# Binding the sheet face of a bacterial cupin barrel

The site on this bacterial Cupin 2 conserved barrel domain protein poses a problem of mixed chemistry. Its beta strands display small aliphatic side chains, threonines and aromatic rings, with charged residues among and around them. A binder has to cover the nonpolar surface without stranding polar groups away from water or a partner.

Target sequence: MSTFLADLPLAGTLIGTDFAGWTPELRAEFETHSHDGHVGSRLLAETPRARVWEIRLAPGERWHAHRHVLDYFWTAVTPGTSRQHTFDGTTREVSYAAGETRYFHFGPGEFLLHDIENVGAGELIFTTVEHLDGDNAPLDLS

The starting design is a 66-residue minibinder with a short strand followed by two helices.

Starting sequence: QKGIQEYDFDLTKYFGRFLKMLETVLDYHEGKNVSDEEFEKAVDDFSKFIKEKLREKAEELEAARQ

Backbone model:
């Protein structure tokens, strides 16, 4: 049984609810990628215990909907601002300082499904580390 | 029971530690003289450091609520 954690206080400013402003294409993306484990735009490395991803977005660029089920953290390499749609139909904008880091722990069956868009003027870059030895099995990347 | 734990804390003073880990990861990705063991240690060391700082912050916030 999967549990979406919409009640947790996610970072950022809530700017939309109830799928406000979602296009049919965006809704279809969340269905198509509902179990897509590509939590970054490039896989930099993987060992038996960890995956390290990069997200690198030019201004206006997005990374598509993806599902987190593993304990992970990201660190912002650059400052910047993102807009994120979440599976529950909410939209948030988040500002980052370089070095800002957030850690996420997932219990059995828990997940977060969201996208990310660079809405700032500069390149937005994160390093993301997933831990493969947590409570949930990794999603298949193939 | 809440499984996702998101803590907002300022890591600007720890950015040098992050950059050291990232340099090792990028060197490993590019095939530059970094073993699997060195890569894994770099990632694990920073991850453990972050988890420790999160635990300290959580304890601080809990104590403030008492």

All structures and binding outcomes here are computational estimates, and none has been measured. Each candidate makes one swap in the current lead, meaning the best design so far, and is compared with it. The starting design is the first lead, and the swapped residue always belongs to the binder.

## 1. D8->A

D8, on the binder's strand, sits close to the like charge of target E100. With alanine, predicted binding is much weaker, and the lead stays.

The candidate cannot be placed on the target with confidence, so its contacts offer no explanation. Removing a repulsion might be expected to help, but the aspartate may contribute something that outweighs it, perhaps attraction to nearby target R102.

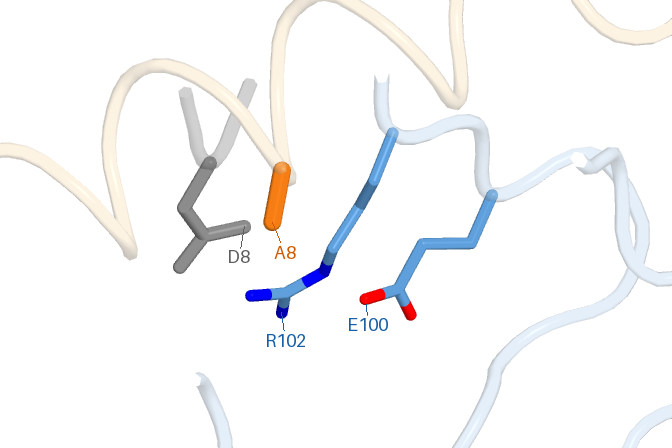
D8->A is laid onto the lead's pose beside target E100 and R102, with the old side chain gray, the new one orange and target residues blue. The close-ups each come from a single predicted structure, whose polar contacts are dashed; the text counts only contacts that most of the models share.

## 2. G3->Y

G3 lies in the loop before the binder's strand and only grazes target H105. The swap is predicted to be deleterious and is dropped.

No reliable bound arrangement emerges. Glycine can adopt backbone angles that other residues disfavor, so tyrosine may restrict the loop or simply lack room.

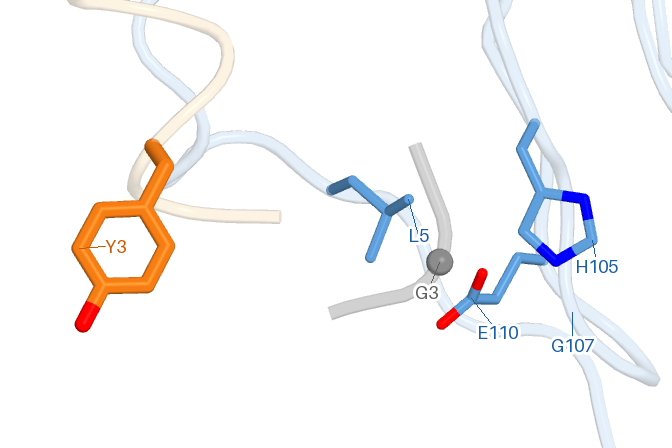
G3->Y is overlaid on the lead's pose near target L5, H105, G107 and E110.

## 3. S47->I

S47, on the second helix, makes slight contact with target F73 and H131. The isoleucine candidate is a far poorer predicted binder, so serine remains.

Its placement is uncertain. One plausible reading is that a bulky, branched hydrocarbon crowds a space suited to a small hydroxyl group beside the target histidine.

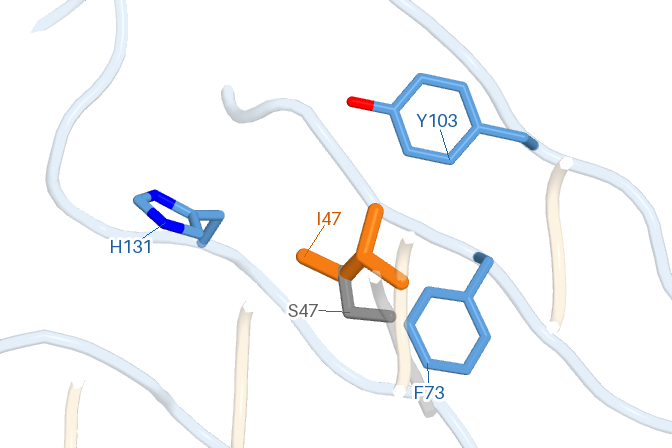
S47->I is shown with target F73, Y103 and H131.

## 4. L54->K

Farther along the second helix, L54 rests against target Y103. Lysine here is predicted to be severely damaging, and the lead is unchanged.

There are no dependable new contacts to read. Leucine offers a compact nonpolar surface to the tyrosine ring, and a flexible, charged side chain probably covers it less well and costs more to remove from water.

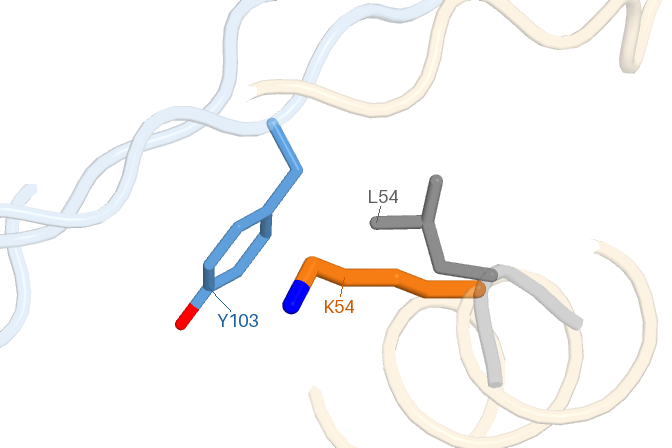
L54->K appears beside target Y103.

## 5. F39->Y

F39, early in the second helix, covers target A45, T47 and V52. Predicted binding becomes much weaker with tyrosine, and the swap is not kept.

The complex has no trustworthy geometry. Since the only addition is a hydroxyl, the likely trouble is extra length or a buried polar group against these small target side chains.

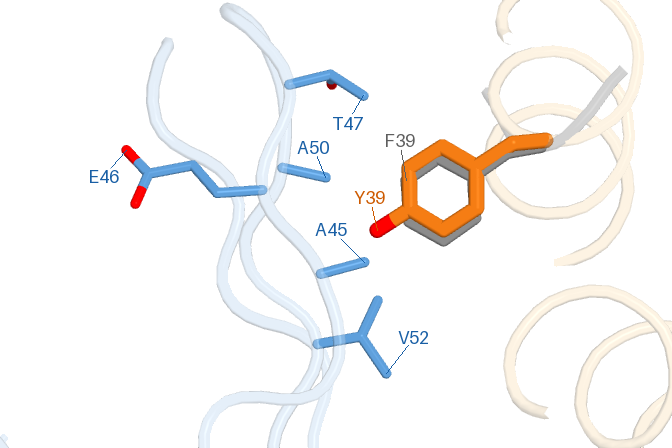
F39->Y is superimposed on the lead's pose among target A45, E46, T47, A50 and V52.

## 6. L26->V

On the first helix, L26 brushes target L44. Valine is predicted to be strongly deleterious, so the lead keeps leucine.

The binding mode is left unresolved. Valine has a shorter reach, and its branching next to the backbone suits helices less well. Either could matter, even where the original contact looks minor.

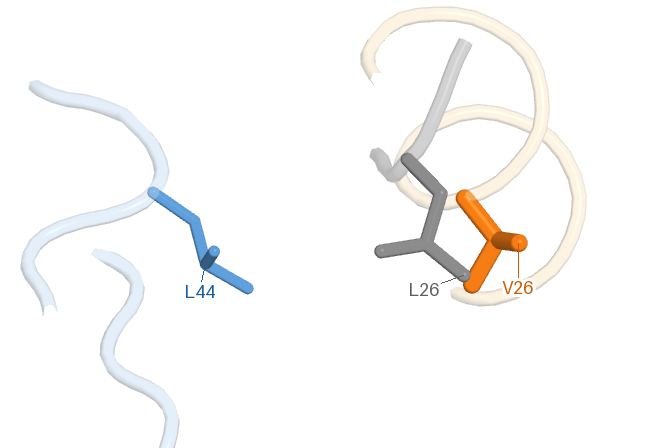
L26->V is drawn next to target L44.

## 7. F9->L

F9 sits in the loop just after the binder's strand, in marginal contact with target T101. With leucine, predicted binding is stronger, and this candidate becomes the current lead.

The backbone of L9 now forms a hydrogen bond with the backbone of target T101. The side chain's role is presumably indirect: replacing a rigid ring may let the main chain settle against the target strand.

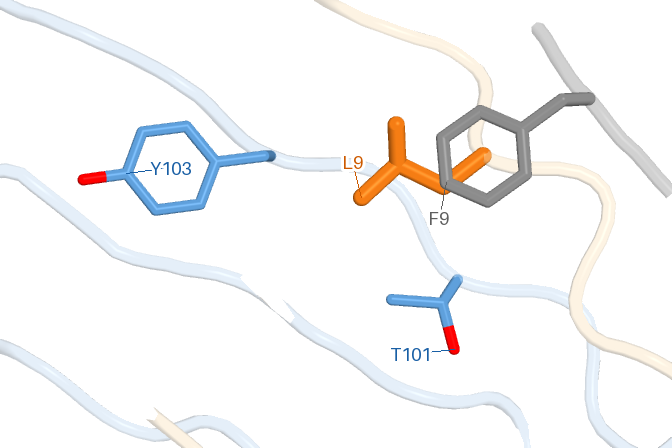
F9->L is shown alongside target T101 and Y103.

## 8. H29->F

H29, on the first helix, lies against target L44 and hydrogen bonds to its backbone. The swap gives a much poorer predicted binder and is set aside.

The candidate has no well-defined position on the target. Phenylalanine preserves a ring but lacks histidine's hydrogen-bonding nitrogens, which suggests that the polar link matters, although greater bulk could also contribute.

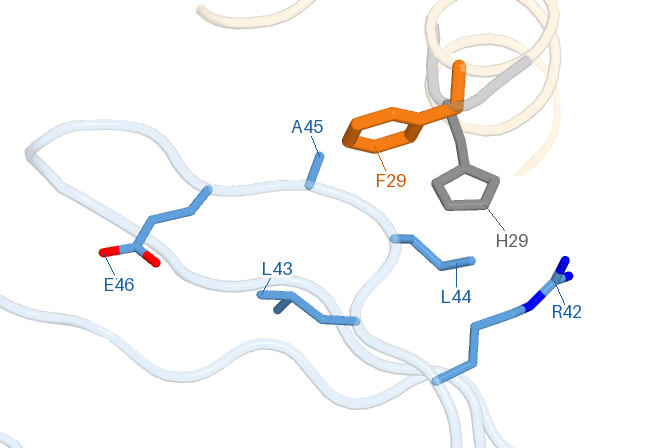
H29->F is laid onto the lead's pose along target R42, L43, L44, A45 and E46.

## 9. E6->K

In the current lead, strand residue E6 forms a salt bridge with target R102, hydrogen bonds to the backbone of target A11, and nestles against both and target F104. Reversing its charge is predicted to be highly damaging, and the lead holds.

The binder shifts, with K6 now meeting target L8 and P9. Elsewhere, binder V43 loses target V52 and binder K51 loses target H131. Repulsion between lysine and target R102 may displace the strand and carry the helices with it.

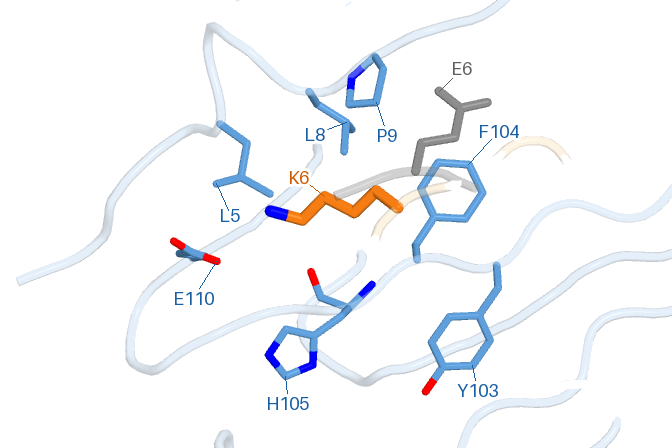
E6->K is pictured with target residues including L8, P9, Y103 and F104.

## 10. V43->I

V43, on the second helix, contacts target V52. Predicted binding is weaker with isoleucine, so valine stays.

I43 retains target V52 and also reaches target V129, so the contacts do not explain the decline. The extra carbon may strain an already close fit.

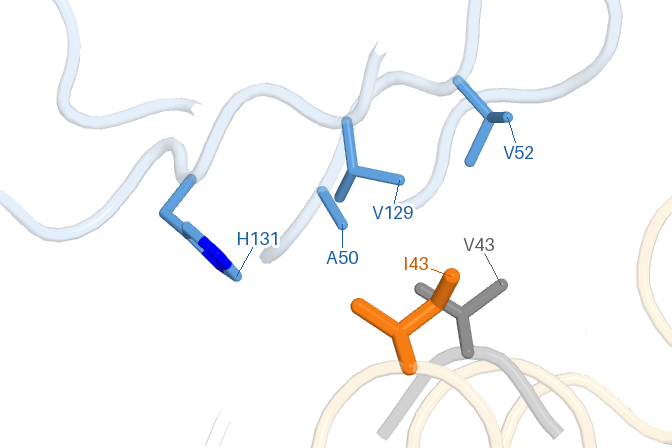
V43->I is shown among target A50, V52, V129 and H131.

## 11. E6->V

E6 still holds its salt bridge to target R102, its hydrogen bond to the target A11 backbone and its contact with target F104. Valine is predicted to be strongly beneficial and joins L9 in the current lead.

V6 gives up both polar bonds and sits against target P9, R102 and F104, while binder D44 gains close contact with target R49. Valine favors strands and probably suits the nonpolar surface formed by proline, phenylalanine and the arginine stem. Glutamate's bonds may not repay the cost of burying its charge, and lysine would face that cost plus repulsion.

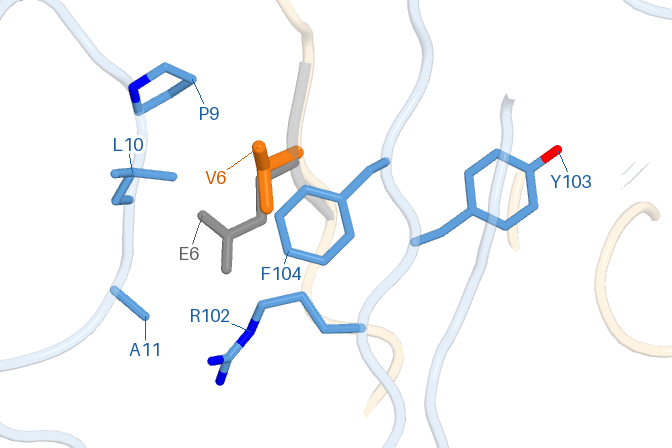
E6->V appears with target P9, L10, A11, R102, Y103 and F104.

## 12. K2->I

K2, in the binder's N-terminal loop, just skims target F4. The isoleucine candidate is a far poorer predicted binder and is not carried forward.

I2 makes only glancing contact with target E110, and the distant salt bridge between binder E40 and target R49 disappears. That loss may contribute, as may leaving a hydrophobic side chain largely exposed, but the local contacts hardly account for so large an effect.

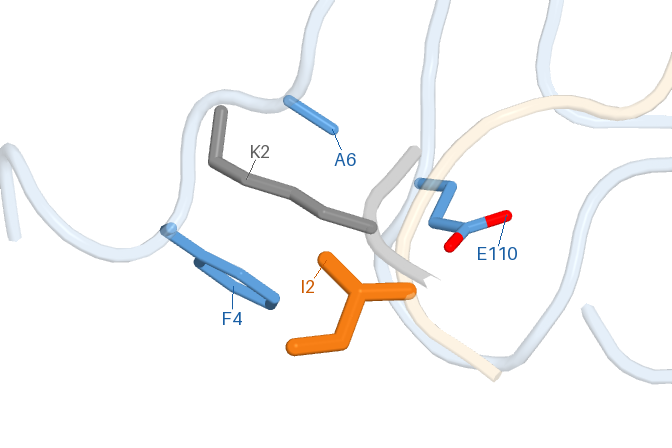
K2->I is drawn near target F4, A6 and E110.

## 13. K51->I

K51, on the second helix, leans on target H131. This swap is predicted to be deleterious, leaving the lead as it is.

I51 contacts target Y103 instead, and binder D44 loses its close fit against target R49. Lysine's long, flexible chain may reach the histidine in a way that the shorter isoleucine cannot.

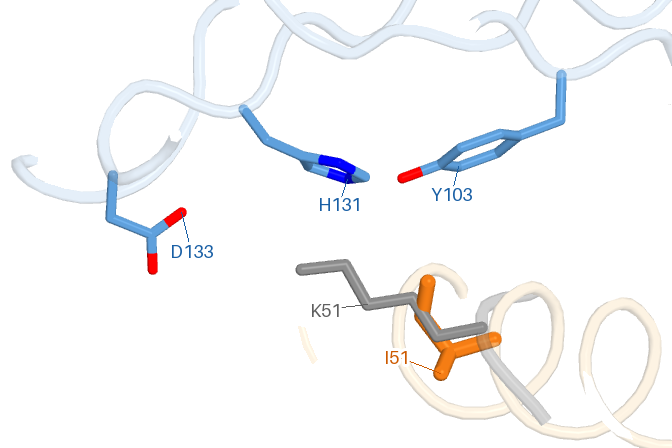
K51->I is shown beside target Y103, H131 and D133.

## 14. K2->L

Loop residue K2, with its faint contact to target F4, now becomes leucine. Predicted binding is weaker, and lysine is retained.

L2 finds no consistent partner on the target, and binder D44 again fits less closely against target R49. Both hydrophobic replacements fare worse than lysine, which suggests that this position is better left polar and facing water.

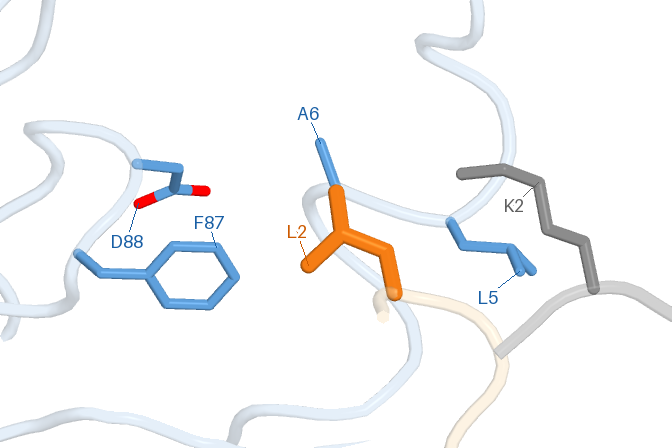
K2->L is shown near target L5, A6, F87 and D88, with the old binder laid onto the new pose.

## 15. D44->W

D44, on the second helix, lies against target R49 and forms a salt bridge with it. Tryptophan is predicted to be roughly neutral, so the current lead keeps aspartate.

W44 maintains contact with target R49 without the salt bridge. An indole ring can associate favorably with arginine, which may compensate for the lost charge pair.

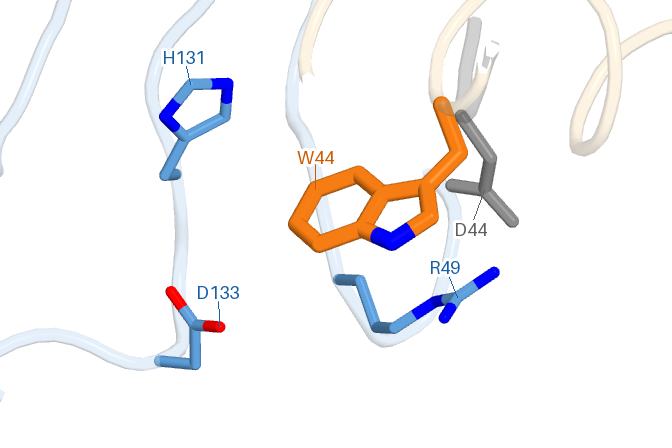
D44->W is pictured with target R49, H131 and D133.

## 16. F39->L

In the current lead, F39 on the second helix touches target A45 and T47. Leucine is predicted to be advantageous, and this candidate takes the lead.

L39 keeps both contacts. Binder E40 gains contact with target P48, while binder D44 loses its close fit against target R49 but keeps the salt bridge. Together with the tyrosine result, this suggests limited space, where a smaller nonpolar side chain lets the helix seat better.

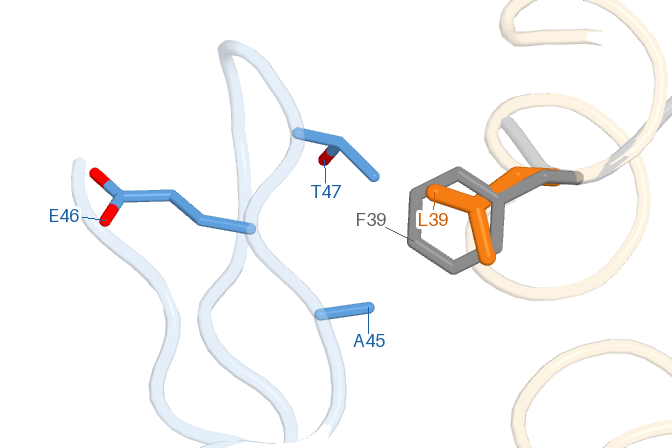
F39->L is shown against target A45, E46 and T47.

## The best design and what the target favors

The best design of the series carries E6->V/F9->L/F39->L. It is a far better predicted binder than the start, and its interface is modelled with confidence.

Final sequence: QKGIQVYDLDLTKYFGRFLKMLETVLDYHEGKNVSDEELEKAVDDFSKFIKEKLREKAEELEAARQ

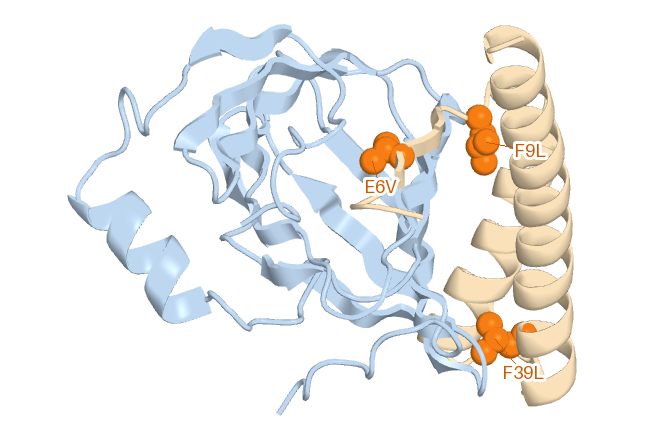
The whole final complex shows the target in pale blue, the binder in pale orange and the side chains of E6->V/F9->L/F39->L as orange spheres.

The predictions favor a binder that extends the target's sheet. Binder Q5, Y7 and L9 make backbone hydrogen bonds to target H105, Y103 and T101, respectively. Leucine is preferred to phenylalanine at binder position 9, and valine to glutamate or lysine at position 6. Aspartate is favored over alanine at position 8, where it forms a salt bridge with target R102 in the final model.

Across the sheet face, the predictions favor closely sized nonpolar side chains. On the first helix, untested F15, F18, L22 and V25 cover a patch including target V52, V77 and T127, while L26 meets target L44. On the second, L39, V43 and L54 meet target A45, V52 and Y103. Hydrogen-bonding side chains appear to suit binder H29 and S47, which link to the target L44 backbone and target H131. Opposite target R49, either aspartate or tryptophan is tolerated.

On the binder, the predictions argue against added bulk at positions 3, 39, 43 and 47, valine at 26, phenylalanine at 29, lysine at 6 or 54, and aliphatic replacements for K2 or K51.